The starting design is a 77-residue minibinder that rests its first and third helices against a DUF83 domain-containing protein from Thermoplasmatales.

Target: MKNRSDYRGTDISYVCICQRRAWLSLHEIYITDGTEYVKLGIYANNSERNYGYSQVTIGRNKIDYVQFTKEGKCIVHEFKRGRRLIEADKFQIAHYMNIANLHGYLLDHGEIHLLGSKKIFRVNFPLENEDELNEKYKMLDMLKDTDIPKAKRCHFCFSGCSYVEFCWGVT

Starting binder: SREERQELVNELSMQVLVDFYYQAREWRKENGGISSVSYYRKLLRRLVDKYAEKLGDDEEFKEKFRKIMRRFEEKNI

Predicted structure:
């Protein structure tokens, strides 16, 4: 079994959305297109939360914001531009919490911030979706060792995928 | 059918993209990690010419394929 810390949060997110896009991410095939990578500002540094750190790097992973409680426990924060929580978001933060835990942080919980709807969703630790997260890792293990998957049409193809022209043609 | 020809163009363009990245990486390893725009453009154009042969005499769809790859070259190389 391959080391889980070698997978990035974006690999986990993509495997929930499109196997071909996850495959391209795993094989580090990147193209220039500004549409997928619009960054959002990090709000936590402007608040009473002066115990946190932005853009925390653990191996190949970059966590949006990590906050520490007075007891020294870690709260992992993920900020999403959208209005609705999707499965990819749940597994992406679960991956970050898993990686932070393996790195030696004492996890308290996780928070997904939906900036479009101003909603916050709590993710408990220990992870309630651990078995499902492990299935995502198994899918990534298989994808890394296979040829590129066939294109399958999904909503993401026409709402932000940089590879839409290669998979489906222009217009 | 036109749908089948378009699917072939899409498949070929993805195959070129993947092949290009693998060969570009191998060249960099062999050349001390150096990047060369001139080499990458020549590599891409060779791959596009090679893969276009799989479209036979279909000049319409060859042009569609070449347009996709020219846009990629322009934005990424």
């Amino acid at each position: 079994m391959k080391n889980r810390s070698d997978y990035r949060g974006t690999d986990i997110s993509y495997v929930c959305i499109c196997q071909r896009r996850a495959w391209l991410s795993l094989h580090e095939i990147y193209i220039t297109d500004g549409t997928e990578y619009v960054k959002l500002g990090i709000y936590a540094n402007n608040s009473e939360r002066n115990y946190g750190y932005s853009q925390v790097t653990i191996g190949r992973n970059k966590i949006d914001y990590v906050q520490f409680t007075k007891e020294g426990k870690c709260i992992v924060h993920e900020f999403k531009r959208g209005r609705r929580l999707i499965e990819a978001d749940k597994f992406q933060i679960a991956h970050y919490m898993n990686i932070a835990n393996l790195h030696g942080y004492l996890l308290d919980h996780g928070e997904i911030h939906l900036l479009g709807s101003k909603k916050i969703f709590r993710v408990n630790f220990p992870l309630e979706n651990e078995d499902e997260l492990n299935e995502k890792y198994k899918m990534l293990d298989m994808l890394k060792d296979t040829d590129i998957p066939k294109a399958k049409r999904c909503h993401f193809c026409f709402s932000g995928c940089s590879y839409v022209e290669f998979c489906w043609g222009v217009t | 059918s036109r749908e089948e020809r378009q699917e072939l163009v899409n498949e070929l363009s993805m195959q070129v993209l993947v092949d290009f990245y693998y060969q570009a990486r191998e060249w960099r390893k062999e050349n001390g990690g150096i990047s060369s725009v001139s080499y990458y453009r020549k590599l891409l154009r060779r791959l596009v010419d090679k893969y276009a042969e799989k479209l036979g005499d279909d000049e319409e769809f060859k042009e569609k394929f070449r347009k996709i790859m020219r846009r990629f070259e322009e934005k990424n190389i």

Helix 1 runs along the target's Trp23 to Ile31 stretch and reaches its C-terminal region. Helix 3 lies alongside, and both helices touch the target's Phe166. Nothing here is measured in a lab: structures and outcomes alike are computed. Each candidate mutates the baseline, the best binder so far.

Binder Ser13 touches target Phe166, while binder Tyr22 grazes target Trp23 and His27. True or false: p.Ser13Ala/p.Tyr22Phe binds about as well as the starting design?

Prediction: False; it binds better and becomes the baseline. Ala13 keeps its contact, and Phe22 settles against both target rings. Better nonpolar packing may explain the gain, though neither mutation can be credited alone.

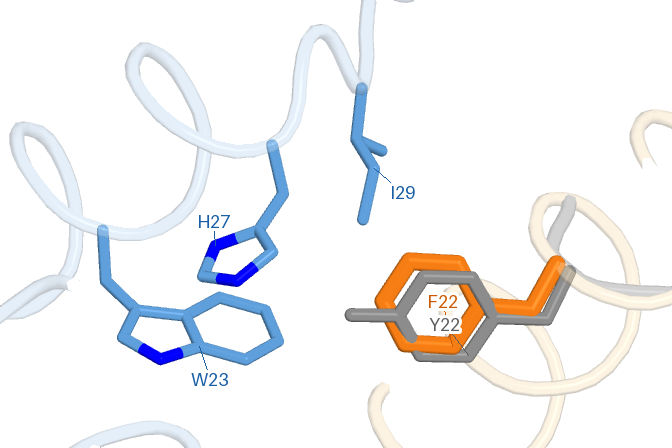
p.Tyr22Phe beside target Trp23, His27 and Ile29, with the old side chain gray, the new one orange and target residues blue. Dashes in these pictures mark polar contacts in a single prediction; the text follows the consensus of the predictions, so the two can differ.

Binder Gln6 skims target Gly169, and Phe22 has its new ring contacts. Is the binder improved by p.Gln6Met/p.Phe22Glu?

Prediction: It appears not; binding worsens. Met6 rests on Gly169, but Glu22 finds no lasting partner. Losing the aromatic packing probably outweighs anything methionine adds.

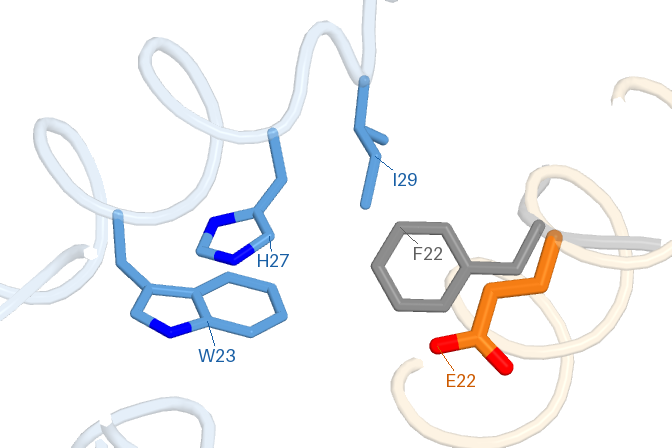
p.Phe22Glu with target Trp23, His27 and Ile29.

Binder Lys75 only brushes target Thr32. Is p.Lys75Arg a poorer binder than the baseline?

Prediction: No, an equivalent one, and Lys75 stays. Arginine reaches target Asp33, but this peripheral contact seems to add little.

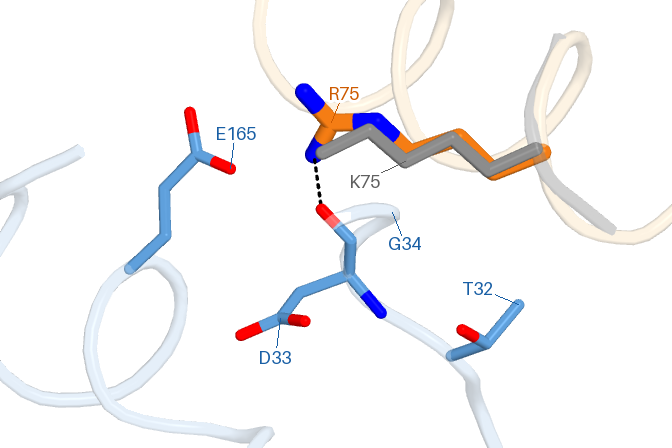
p.Lys75Arg with target Thr32, Asp33, Gly34 and Glu165.

Binder Leu17 nestles among target Ile29, Ile31, Tyr163 and Phe166. Would p.Leu17Val strengthen the grip?

Prediction: No, it weakens it. Valine retains only Phe166, which binder Met14 and Met69 stop touching. The shorter side chain probably underfills this hydrophobic pocket.

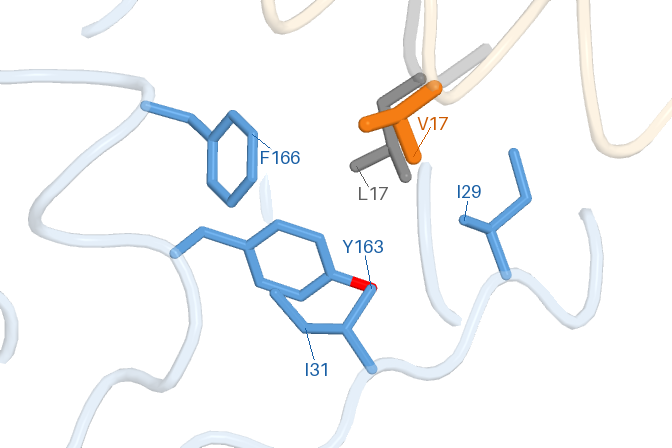
p.Leu17Val among target Ile29, Ile31, Tyr163 and Phe166.

Binder Tyr21 leans on target Ile29, and binder Arg71 forms a salt bridge with target Glu165. True or false: p.Tyr21His/p.Arg71Phe and the baseline bind about equally?

Prediction: False; the candidate binds worse. His21 touches target Ile29 and hydrogen-bonds to Tyr30's backbone, Phe71 meets target Ile31 and Thr32, and the binder shifts position. The lost salt bridge is a plausible contributor.

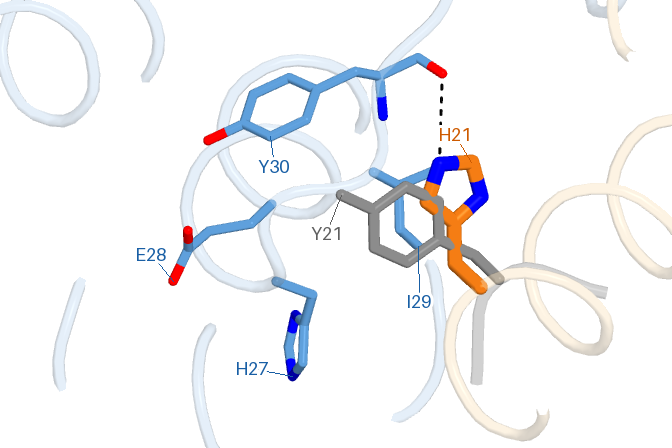
p.Tyr21His with target His27, Glu28, Ile29 and Tyr30.

Gln15, on binder helix 1, has no consistent contact with the target. Does p.Gln15Arg improve the binder?

Prediction: It appears so, and this becomes the baseline. Arg15 forms a salt bridge with Asp147 in a target loop. The charge pair likely explains the gain, even though binder Val18 loses touch with target Ile29.

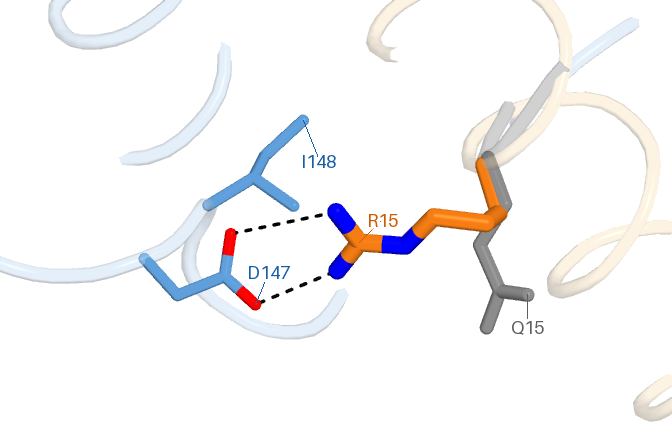
p.Gln15Arg with target Asp147 and Ile148.

Binder Asn10 lies against target Phe166, Cys167 and Trp168 and hydrogen-bonds to the backbone of Cys167 and Gly169. Binder Arg71 pairs with target Glu165. Does p.Asn10Lys/p.Arg71Glu make a poorer binder?

Prediction: Yes, a far poorer one. Lys10 loses the hydrogen bonds, and Glu71 puts a negative charge beside Glu165. Both probably hurt, in unknown proportions.

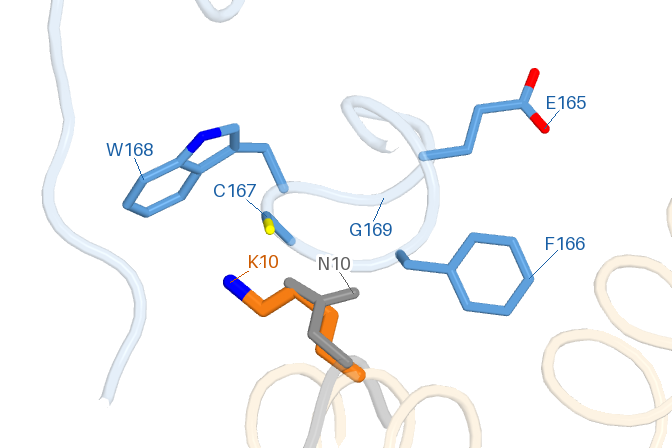
p.Asn10Lys with target residues Glu165 through Gly169.

Back on helix 3, binder Lys75 still hardly reaches target Thr32. Would p.Lys75Tyr tighten the grip?

Prediction: No, binding stays roughly where it is, so the mutation is dropped. Tyrosine spreads across target Thr32, Asp33 and Gly34, but this polar loop apparently offers a ring little reward.

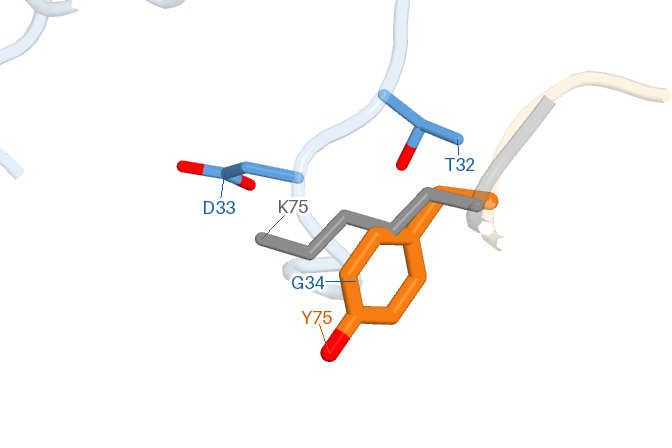
p.Lys75Tyr with target Thr32, Asp33 and Gly34.

Phe72, on binder helix 3, spans target Ile31 and Phe166. True or false: p.Phe72Ile binds about as well as the baseline?

Prediction: False; it binds worse. Ile72 misses Ile31, and binder Ile68 and Met69 come away from Phe166. Hydrophobicity without the ring's reach seems insufficient.

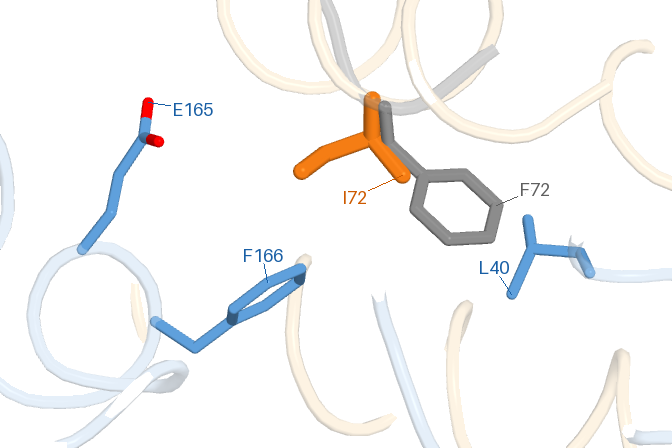
p.Phe72Ile with target Leu40, Glu165 and Phe166, the old binder overlaid on the new pose.

Binder Ala13 sits against target Phe166, while Arg71 holds its bridge to target Glu165. Is the binder improved by p.Ala13Phe/p.Arg71Asn?

Prediction: It appears not; binding worsens sharply. Phe13 touches Phe166, but binder Leu17 no longer does, and Asn71 has no stable partner. Crowding may compound the missing salt bridge.

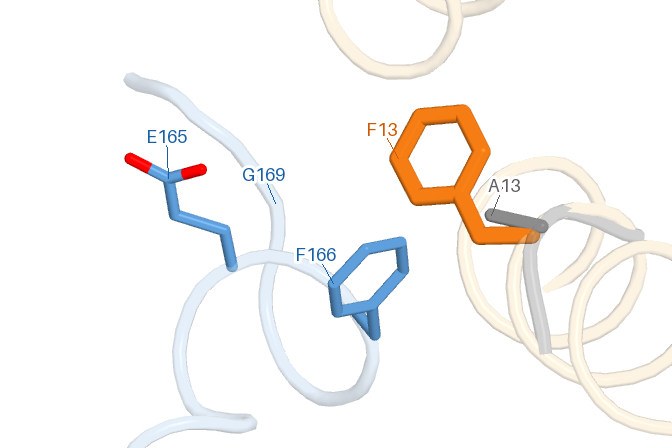
p.Ala13Phe with target Glu165, Phe166 and Gly169.

With Arg15 now present, binder Leu17 still fills the same pocket. Is p.Leu17Val a poorer binder than this baseline?

Prediction: Yes, poorer again. Valine keeps only target Phe166. A new salt bridge from binder Glu11 to target Arg20 apparently cannot compensate.

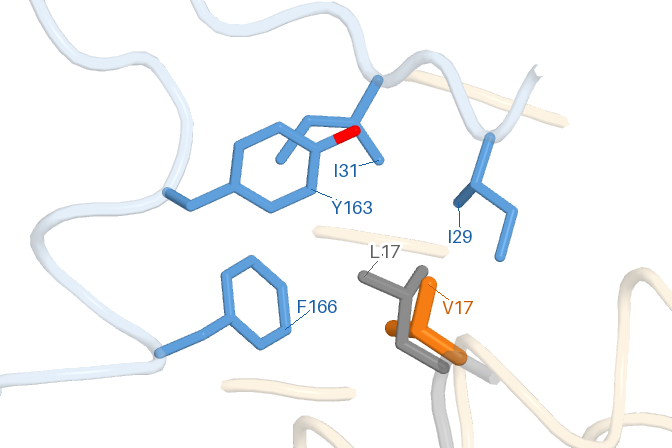
p.Leu17Val with target Ile29, Ile31, Tyr163 and Phe166.

Would p.Phe72Val, replacing the binder ring that touches target Ile31 and Phe166, strengthen the grip?

Prediction: No, the grip weakens. Like isoleucine, valine holds Phe166 and loses Ile31, again suggesting that this site needs a larger side chain.

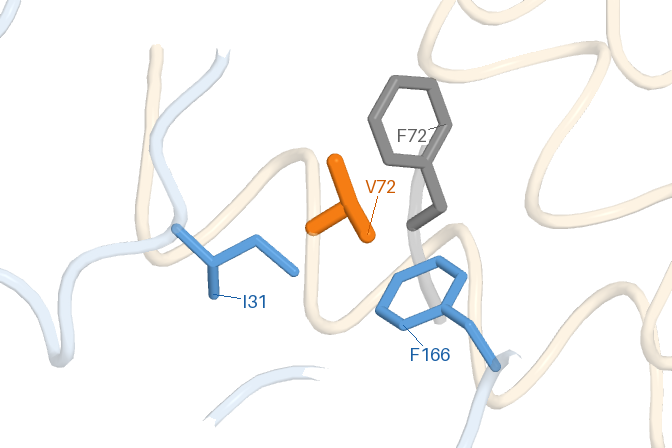
p.Phe72Val with target Ile31 and Phe166.

Binder Leu17 occupies its pocket, and binder Phe22 lies on target Trp23 and His27. True or false: p.Leu17Tyr/p.Phe22Tyr and the baseline bind about equally?

Prediction: False; the candidate binds far worse. Tyr17 keeps the pocket contacts and hydrogen-bonds to target Tyr30's backbone, while Tyr22 moves to target Ile29. Binder Tyr21 and Arg25 lose their bonds to the target backbone, perhaps because the bulkier pocket residue disturbs its neighbors.

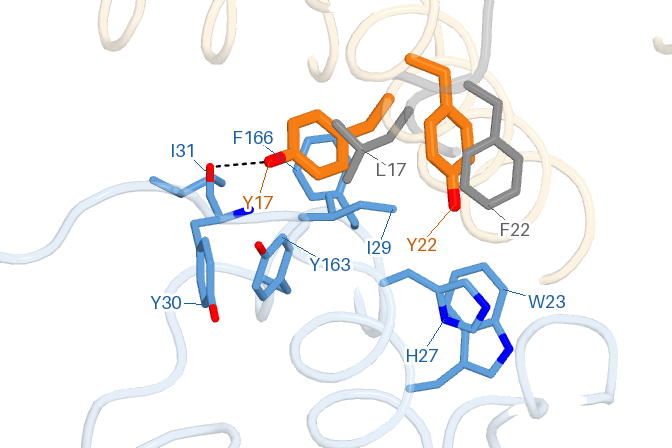
p.Leu17Tyr/p.Phe22Tyr with target Trp23, His27, Ile29, Tyr30, Ile31, Tyr163 and Phe166.

Binder Asn10 bonds to the target backbone at Cys167 and Gly169, two helical turns from Leu17 in its pocket. Does p.Asn10Tyr/p.Leu17Gln improve the binder?

Prediction: It appears not; binding is much worse. Tyr10 trades those bonds for one to target Trp168's backbone, and Gln17 touches only target Phe166. A polar amide probably suits the greasy pocket poorly, though either mutation could contribute.

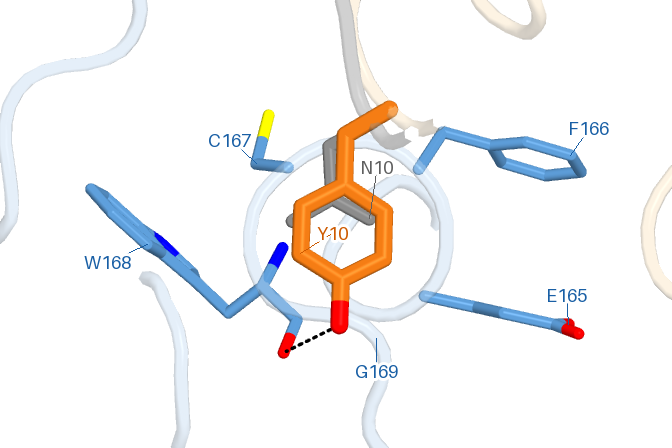
p.Asn10Tyr with target residues Glu165 through Gly169.

Binder Tyr21 touches target Ile29 and bonds to Tyr30's backbone, while binder Lys75 skims target Thr32. Is p.Tyr21Asn/p.Lys75Asn a poorer binder?

Prediction: Yes, it is. Asn21 keeps Ile29 but loses the hydrogen bond, and Asn75 gains a backbone hydrogen bond with Thr32. Since position 75 tolerates other changes, losing Tyr21 is the likelier cause.

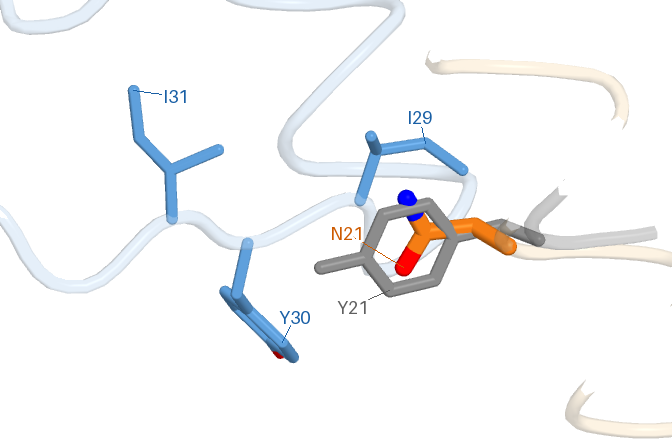
p.Tyr21Asn with target Ile29, Tyr30 and Ile31.

Ile68, on binder helix 3, rests against target Glu165 and Phe166. Would p.Ile68Val strengthen the hold?

Prediction: No, binding stays about level, and Ile68 remains. Valine keeps both contacts, so the extra carbon seems dispensable.

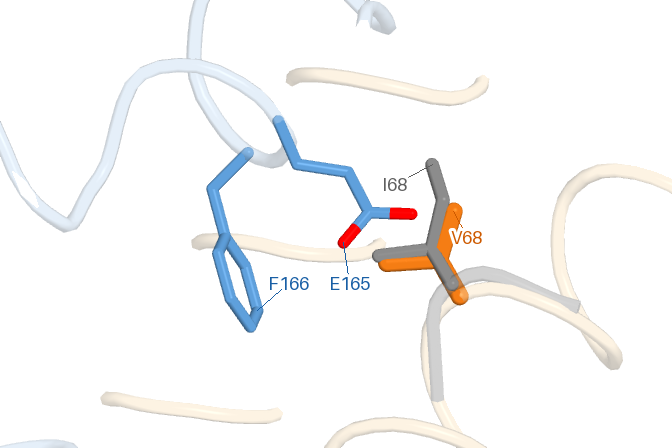
p.Ile68Val with target Glu165 and Phe166.

The best design overall carries p.Ser13Ala/p.Gln15Arg/p.Tyr22Phe. It has a confidently modelled interface and is predicted to bind far better than the start.

Final binder: SREERQELVNELAMRVLVDFYFQAREWRKENGGISSVSYYRKLLRRLVDKYAEKLGDDEEFKEKFRKIMRRFEEKNI

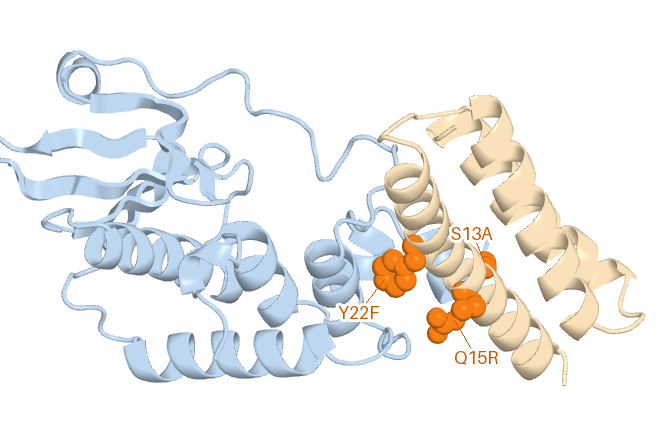
The final complex, with the target pale blue, the binder pale orange and the side chains changed from the start as orange spheres.

What does this target want? The predictions favor a closely fitted hydrophobic core around its Phe166 and Ile31, with leucine at binder position 17 and phenylalanine at 72. Shortening either weakens predicted binding. They also favor arginine at binder position 15, opposite target Asp147.

Paired mutations give more tentative support to a small Ala13, a nonpolar aromatic Phe22, Asn10 and Tyr21 for bonding to the target backbone, and a positive Arg71 facing target Glu165. Binder positions 68 and 75 seem indifferent to the changes tried. The predictions argue against underfilling the core, pushing bulky or polar groups into it, giving up backbone hydrogen bonds, or placing a negative charge beside target Glu165.